The binder covers a mostly helical surface of an HPr family phosphocarrier protein from Eubacteriales. This surface combines exposed methionine and isoleucine side chains with small alanine and glycine residues and positively charged arginines and lysine.

Target sequence: MKQLEFTIVDPLGIHARPAGQLCKAVGTMGSAVKLAAGEKEVDARRIMSVMGLGIKGGATVRFTLEGESEEADAEKLAATLQEIGLV

The starting design is a helical minibinder of 93 residues: DPEIQRLFDELGDEAMEVMDYSLEREKLGNPAALRRLARIFAEIDRKAKKVLVLLDKFAKGKESKKTVKDAMFDLLRYLESTAAKLKAEAANQ

Here is the predicted structure of the unmutated complex.
């Protein structure tokens, strides 16, 4: 199990465009990936679940990765978040 | 509510397919791809209307309902903008 924490720097939060890019990237990973904001945790592959968290700019969020490739997927996730401008 | 969750999952899958078309622009000149996009948009619109009715009827928390509704409209607005760009690009070919 690998856990990563990020602060969202996009002033609109995790809105439709970055949510779609994130979910597509997660969909290519072998790990199970969860995204948490506060008390809620969702499958990061599901765009409506991700967007339904209502994550705003400045929020701190946590990803949990579980799988044989979790270390490599965690590195890819961090790179993806920077590339799409969420962190 | 399991029906709302199922509709969310289906709507999300269709939204991701539309976003994939916008990323795979080499497929835009294909008339079959444009017909598929139009059909997917019709299904997204139908499911979104059904979700709104179900949220008004069954959702208990006002904050959860508003957050989900805002997310759905944000997604629809983005997809409509994406579709308009794709149609304009196809018309210029």
């Amino acid at each position: 199990m690998k856990q990563l924490e990020f602060t969202i720097v996009d002033p609109l939060g995790i809105h439709a465009r970055p949510a779609g890019q994130l979910c597509k990237a997660v969909g290519t990973m072998g790990s199970a990936v969860k995204l948490a904001a506060g008390e809620k945790e969702v499958d990061a592959r599901r765009i409506m679940s991700v967007m339904g968290l209502g994550i705003k700019g400045g929020a701190t969020v946590r990803f949990t990765l579980e799988g044989e490739s979790e270390e490599a997927d965690a590195e890819k996730l961090a790179a993806t978040l920077q590339e799409i401008g969420l962190v | 509510d399991p029906e709302i969750q199922r509709l969310f999952d289906e709507l999300g899958d269709e939204a991701m397919e539309v976003m994939d078309y916008s990323l795979e622009r080499e497929k835009l000149g294909n008339p079959a791809a444009l017909r598929r996009l139009a059909r997917i948009f019709a299904e997204i619109d139908r499911k979104a209307k059904k979700v709104l009715v179900l949220l008004d009827k069954f959702a208990k928390g006002k904050e959860s309902k508003k957050t989900v509704k805002d997310a759905m409209f944000d997604l629809l607005r983005y997809l409509e903008s994406t579709a308009a760009k794709l149609k304009a690009e196809a018309a210029n070919q």

All structures and outcomes described here are computed, and none has been checked by experiment. In the starting model, binder helix 1 lies against target G20, C23, K24, R46, I47 and M48, while helix 3 meets target A16, R17 and M51. Each variant carries one mutation and is compared with the parent sequence, meaning the best design up to that point.

The mutation N30→V, in the loop after binder helix 1, gives a large predicted gain in binding. Neither asparagine nor valine touches the target consistently, but the binder settles into a different position. Binder E26 forms a salt bridge with target R17, binder F41 packs against the same arginine, and binder F8 reaches target S49. Binder D9 gives up its packing and salt bridge with target R46, and binder M16 leaves target G20. The benefit is presumably indirect, perhaps through a change in the loop's preferred shape. V30 is carried forward.

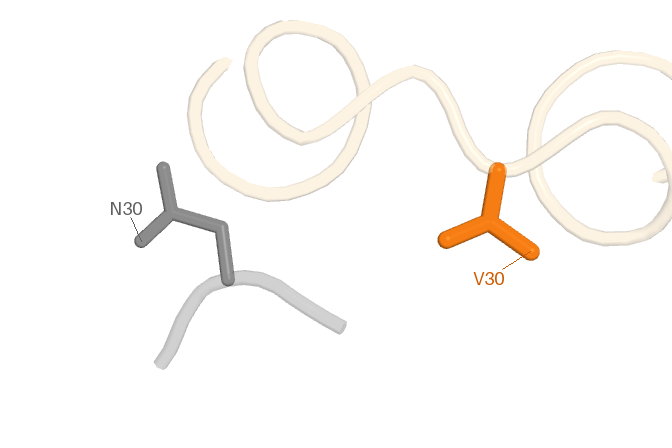
N30→V, with the old binder laid onto the new pose and no target residue near enough to draw; close-ups show the old side chain in gray, the new one in orange and target residues in blue. In every panel, a dashed line is a polar contact in that particular model; some don't hold up in repeat predictions, and the text doesn't count them.

With D9→P in helix 1, the binder is predicted to bind far worse. In the parent sequence, D9 has a backbone hydrogen bond with target R46, whereas the variant cannot be placed reliably on the target. Proline lacks the amide hydrogen that a helix relies on, so it probably distorts a segment that supplies much of the interface.

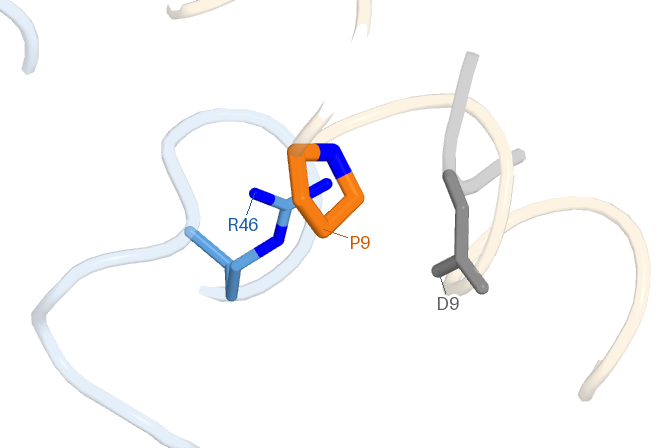
D9→P and target R46, with the variant laid onto the pose of the parent sequence.

L23→T, further along helix 1, leaves predicted binding essentially unchanged. Leucine rests against target Q21, while the shorter threonine only grazes target K24. Binder D9 gains a salt bridge with target R46, and binder A15 and M16 reach target I47 and G20, respectively, although binder A48 loses target M48. These changes may offset one another, and L23 is retained.

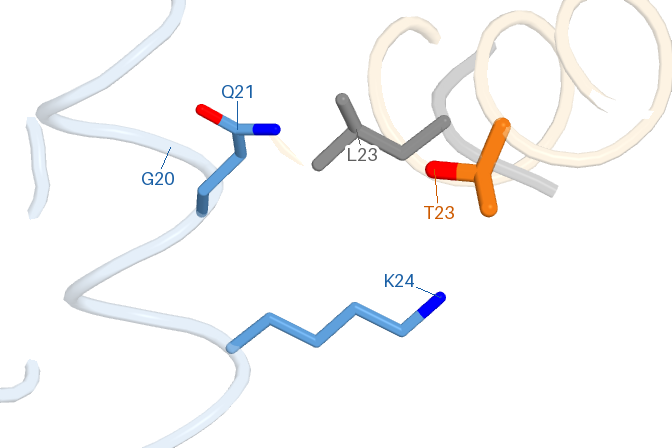
L23→T beside target G20, Q21 and K24.

A48→E in helix 2 reduces predicted binding. Both alanine and glutamate lie against target M48 and M51, but in the variant the nearby binder L52 loses contact with these methionines. A larger, charged side chain is probably a poor match for this nonpolar patch, where it would shed water without finding a countercharge.

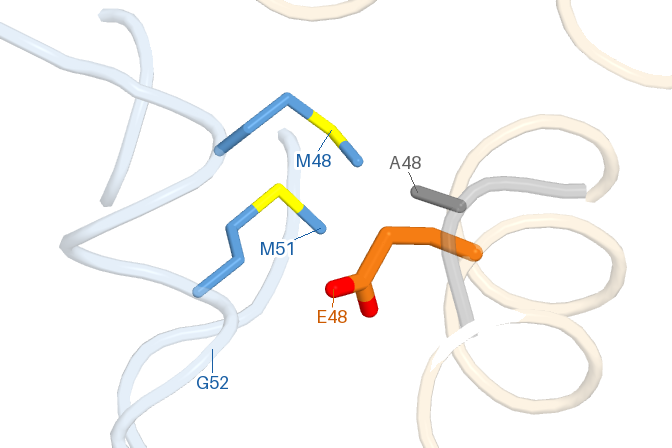
Binder A48→E with target M48, M51 and G52.

The L52→F variant, altered one turn further along helix 2, is predicted to bind better. Phenylalanine touches target M48, M51 and G52, just as leucine does, while binder A48 loses its contacts with the methionines. Since the position gains no new partner, the likely explanation is fit: a broad aromatic ring can cover more of the flexible methionines and of the backbone left exposed at glycine. F52 joins V30 in the parent sequence.

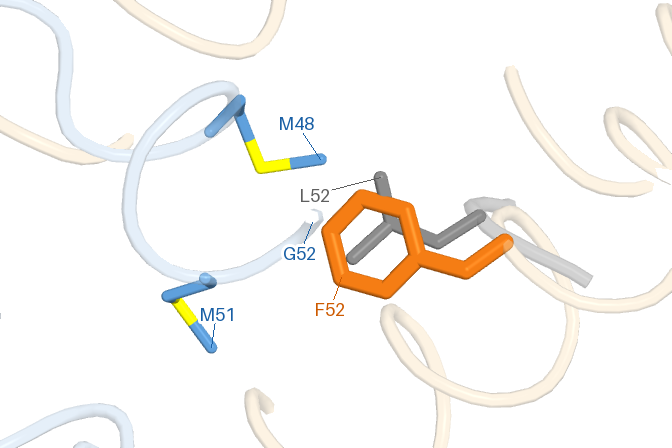
Binder L52→F with target M48, M51 and G52.

At the same position, F52→V brings a predicted loss in binding. Valine reaches target G52 but neither methionine. Binder A48 regains contact with target M48, while binder L11 loses it. Taken with the leucine comparison, this suggests that the site rewards a hydrophobic side chain large enough to span the patch, and F52 stays.

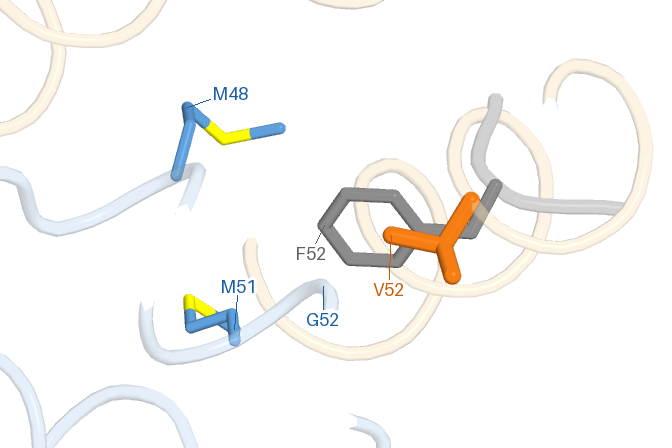
Binder F52→V with target M48, M51 and G52.

L11→V in helix 1 makes no appreciable difference to predicted binding. Valine keeps the contact that leucine makes with target M48, so a smaller nonpolar side chain appears sufficient here. The parent sequence keeps L11.

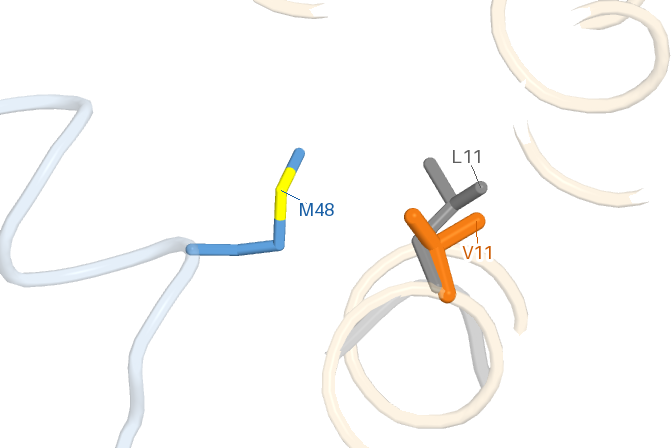
L11→V next to target M48.

After M19→V, also in helix 1, predicted binding is about the same. Methionine lies against target R17 and G20, and valine keeps only the glycine contact, while binder F41 gains a contact with target A16. A compact hydrophobic residue seems adequate over this shallow part of the target helix, but the mutation is not adopted.

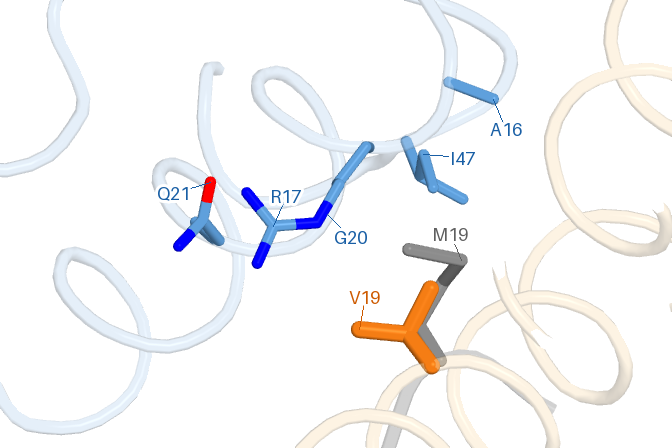
M19→V among target A16, R17, G20, Q21 and I47.

The helix 1 mutation D20→N is neutral for predicted binding. Aspartate forms a salt bridge with target K24, whereas the uncharged asparagine only brushes it, and binder K27 now brings a like charge close to that lysine. This salt bridge apparently contributes little, as is common for ion pairs that compete with water. D20 remains in place.

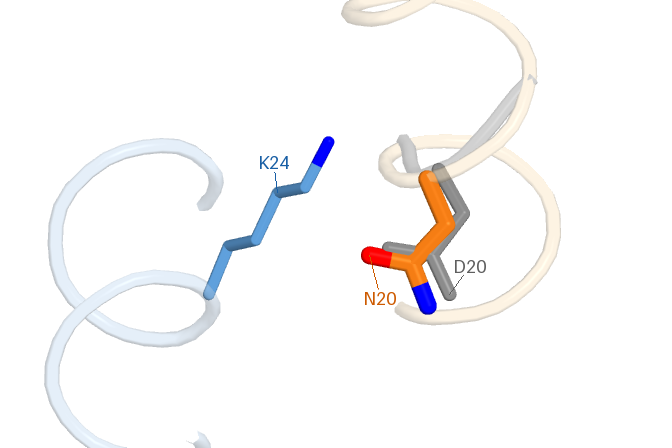
D20→N next to target K24.

K85→I in helix 3 yields a variant predicted to bind about as well as the parent sequence. Neither residue makes a lasting contact with the target, so exchanging a charge for a hydrophobic group here has no evident bearing on the interface. The mutation is not kept.

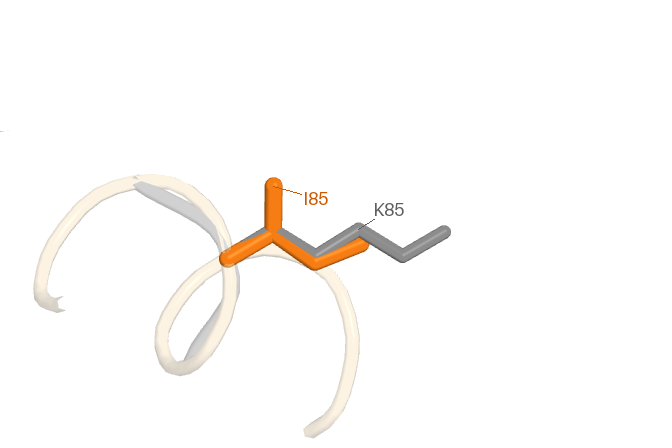
K85→I, with no target residue close enough to be drawn.

With L75→M in helix 3, predicted binding is unchanged. Both side chains sit against target M48. Methionine is similar to leucine in volume and is also nonpolar, which probably lets it fill the same space. The parent sequence retains L75.

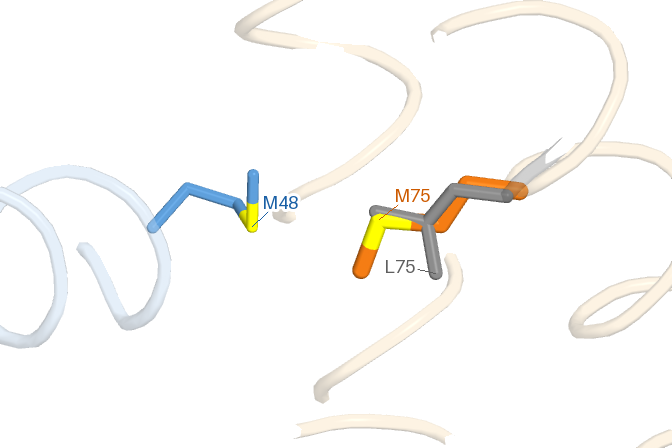
L75→M beside target M48.

M16→D in helix 1 is predicted to make the binder bind worse. Methionine stretches across target C23, K24 and I47, and aspartate trades that packing for a salt bridge with target R46. Nearby, binder M19 moves from target R17 to I47, binder A15 meets target M48, and binder E24 pairs with target K24. The new contacts, ion pairs included, apparently fail to make up for the nonpolar surface that methionine covers.

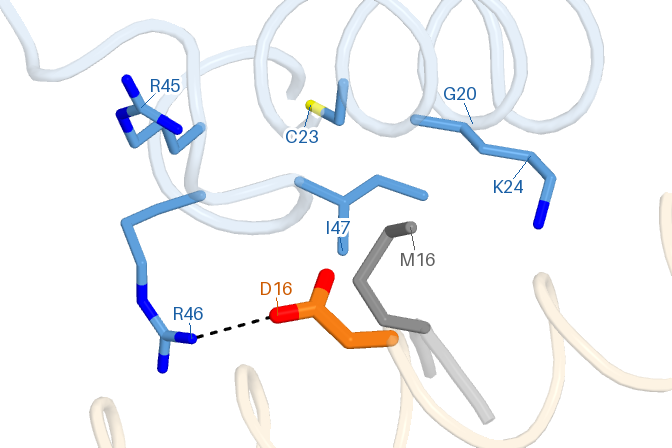
M16→D with target G20, C23, K24, R45, R46 and I47.

L11→I produces neither a predicted gain nor a predicted loss. Isoleucine preserves the contact with target M48, while binder M19 shifts from target R17 to A16. Leucine, valine and isoleucine all behave alike at binder position 11, suggesting that the exact shape of its aliphatic side chain matters little. L11 is again retained.

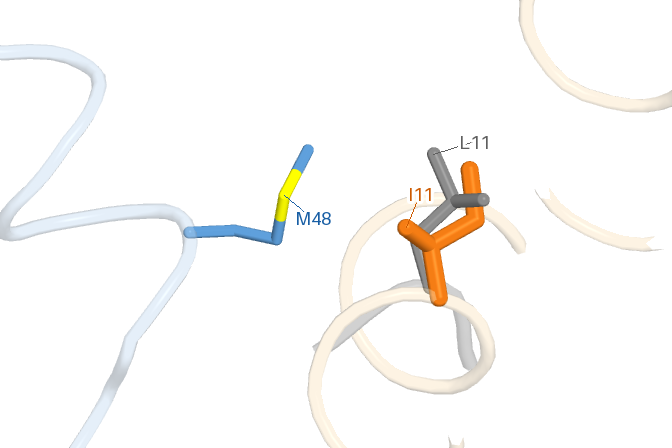
L11→I next to target M48.

For F41→Y in helix 2, predicted binding is improved. Both rings lie against target R17, and no contact is gained or lost elsewhere, so the contacts alone do not explain the result. Aromatic rings interact well with the flat, charged end of arginine, and tyrosine may suit that partly polar setting better. Y41 is carried forward with V30 and F52.

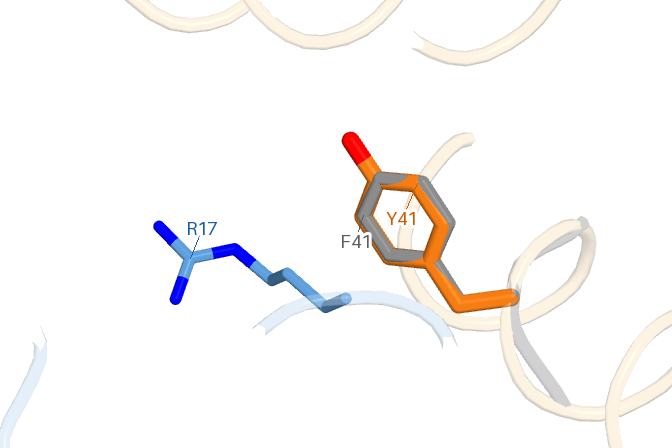
F41→Y next to target R17.

D13→Q in helix 1 causes a large predicted loss in binding. Aspartate forms a salt bridge with target R46, while glutamine finds no stable partner, and the binder moves on the target. Binder D9 swaps its backbone hydrogen bond with target R46 for a salt bridge, and binder T67 and A71 reach target G52 and M51, respectively. Binder F8 loses target S49, and binder L23 loses target Q21. Unlike the charge on binder D20, the charge on D13 appears to hold the binder in register.

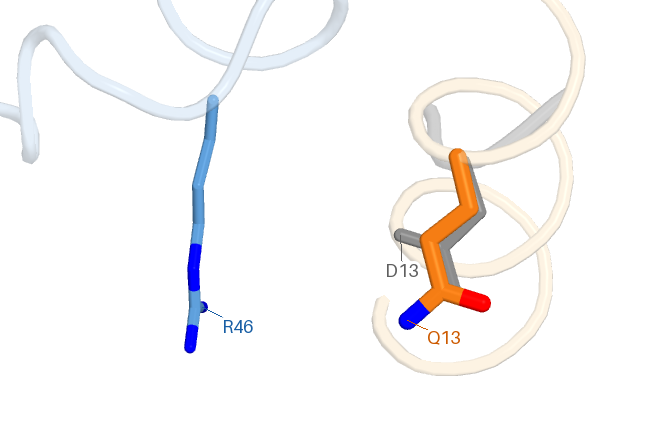
D13→Q beside target R46.

The L75→R variant is predicted to bind far worse. Leucine in the parent sequence contacts target M48, but with arginine no dependable binding arrangement emerges. Given that methionine is tolerated at this position, the likely problem is a long, charged side chain in a nonpolar space, on a target face that already carries positive charge.

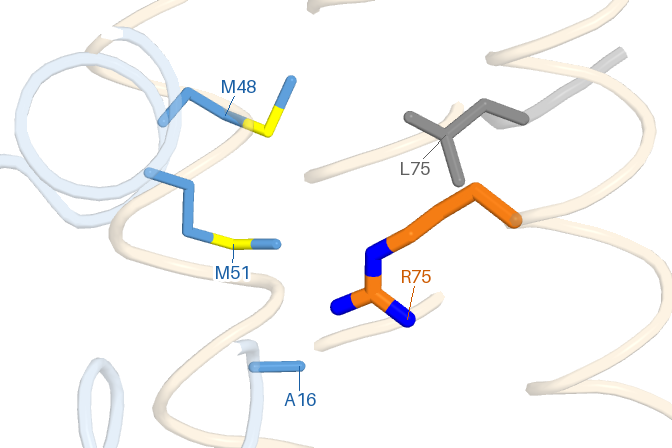
L75→R with target A16, M48 and M51, the variant laid onto the pose of the parent sequence.

M19→S reduces predicted binding. In the current parent sequence, methionine covers target A16, G20 and I47, whereas serine makes only glancing contact with target G20, Q21 and I47. Binder Y41 gains a contact with target A16, evidently without compensating. Valine is tolerated here in an earlier parent sequence, so the position probably needs some hydrophobic bulk more than the full length of methionine.

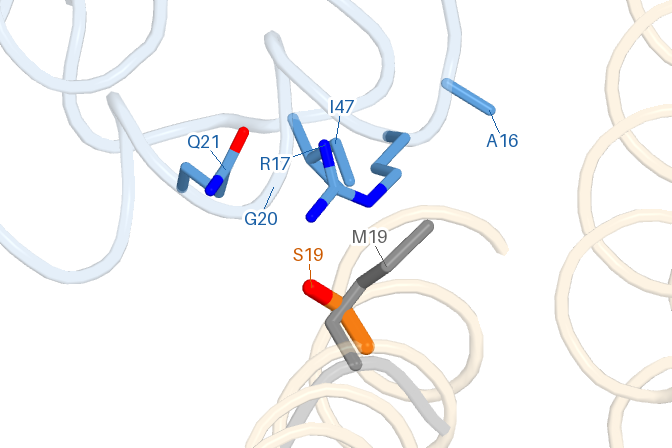
M19→S among target A16, R17, G20, Q21 and I47.

With D45→I in helix 2, predicted binding is greatly reduced. Aspartate sits against target A16 and hydrogen-bonds to its backbone, while isoleucine keeps no persistent contact. The binder shifts, separating its F8, M19 and L23 from target S49, G20 and Q21, respectively. As with D13→Q, binder D9 forms a salt bridge with target R46, and binder T67 and A71 meet target G52 and M51. The resemblance suggests that binder D45 also fixes the orientation, through a bond that a nonpolar side chain cannot make.

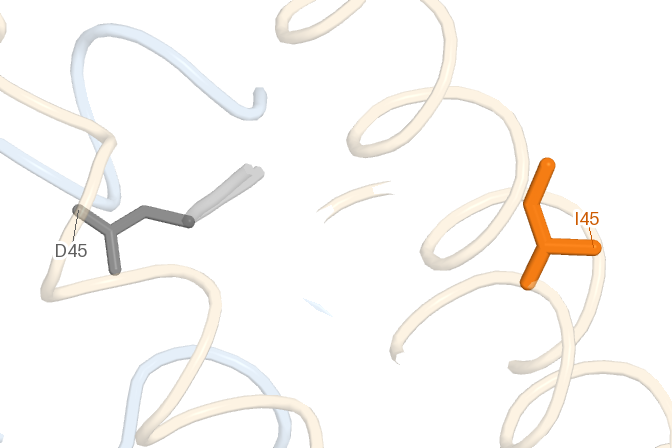
D45→I, with the old binder laid onto the new pose and no target residue near enough to draw.

F8→I in helix 1 leaves predicted binding much as it is. Phenylalanine covers target M48 and S49, while isoleucine only skims the methionine. Binder L75 also loses target M48, and binder D9 gains a salt bridge with target R46. Either the ring contributes little or the new ion pair offsets its removal. F8 is retained.

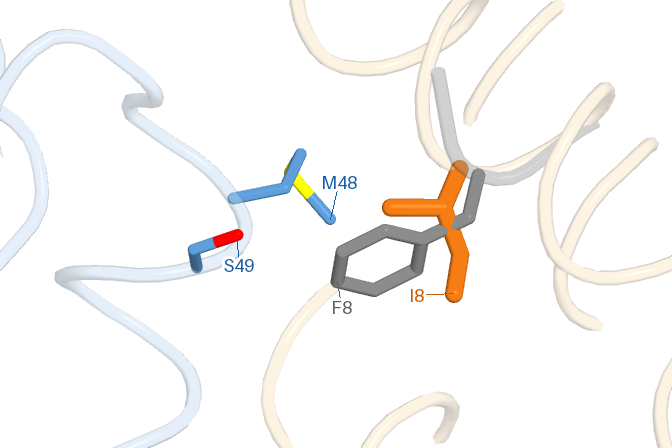
F8→I with target M48 and S49.

The best design overall combines N30→V, L52→F and F41→Y. It is predicted to bind far better than the starting design, and its interface is modelled with confidence.

Final sequence: DPEIQRLFDELGDEAMEVMDYSLEREKLGVPAALRRLARIYAEIDRKAKKVFVLLDKFAKGKESKKTVKDAMFDLLRYLESTAAKLKAEAANQ

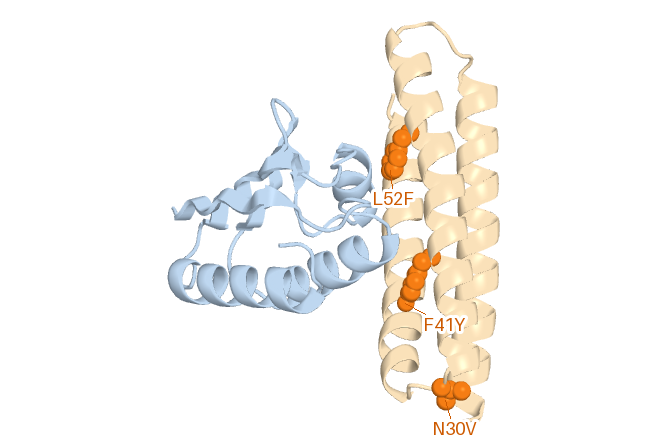
The whole final complex, with the target in pale blue, the binder in pale orange and the side chains from N30→V, F41→Y and L52→F as orange spheres.

On this target, the predictions favor hydrophobic coverage held in position by specific polar anchors. The anchors appear to be binder D13, which pairs with target R46, and binder D45, which hydrogen-bonds to the backbone of target A16. The patch formed by target M48, M51 and G52 is best served by phenylalanine among the residues tried at binder position 52, supported by leucine or methionine at position 75. The surface around target G20, C23 and I47 favors nonpolar side chains, with methionine at binder position 16 and methionine or valine at 19. Target R17 prefers tyrosine to phenylalanine at binder position 41 and also pairs with binder E26, in an arrangement that appears once valine occupies loop position 30.

Binder positions 8, 11, 20, 23 and 85 tolerate the substitutions tried, with no predicted benefit. The predictions argue against removing either anchoring aspartate, putting proline into helix 1 at position 9, introducing charge at binder positions 16, 48 or 75, and shrinking position 52 to valine or position 19 to serine.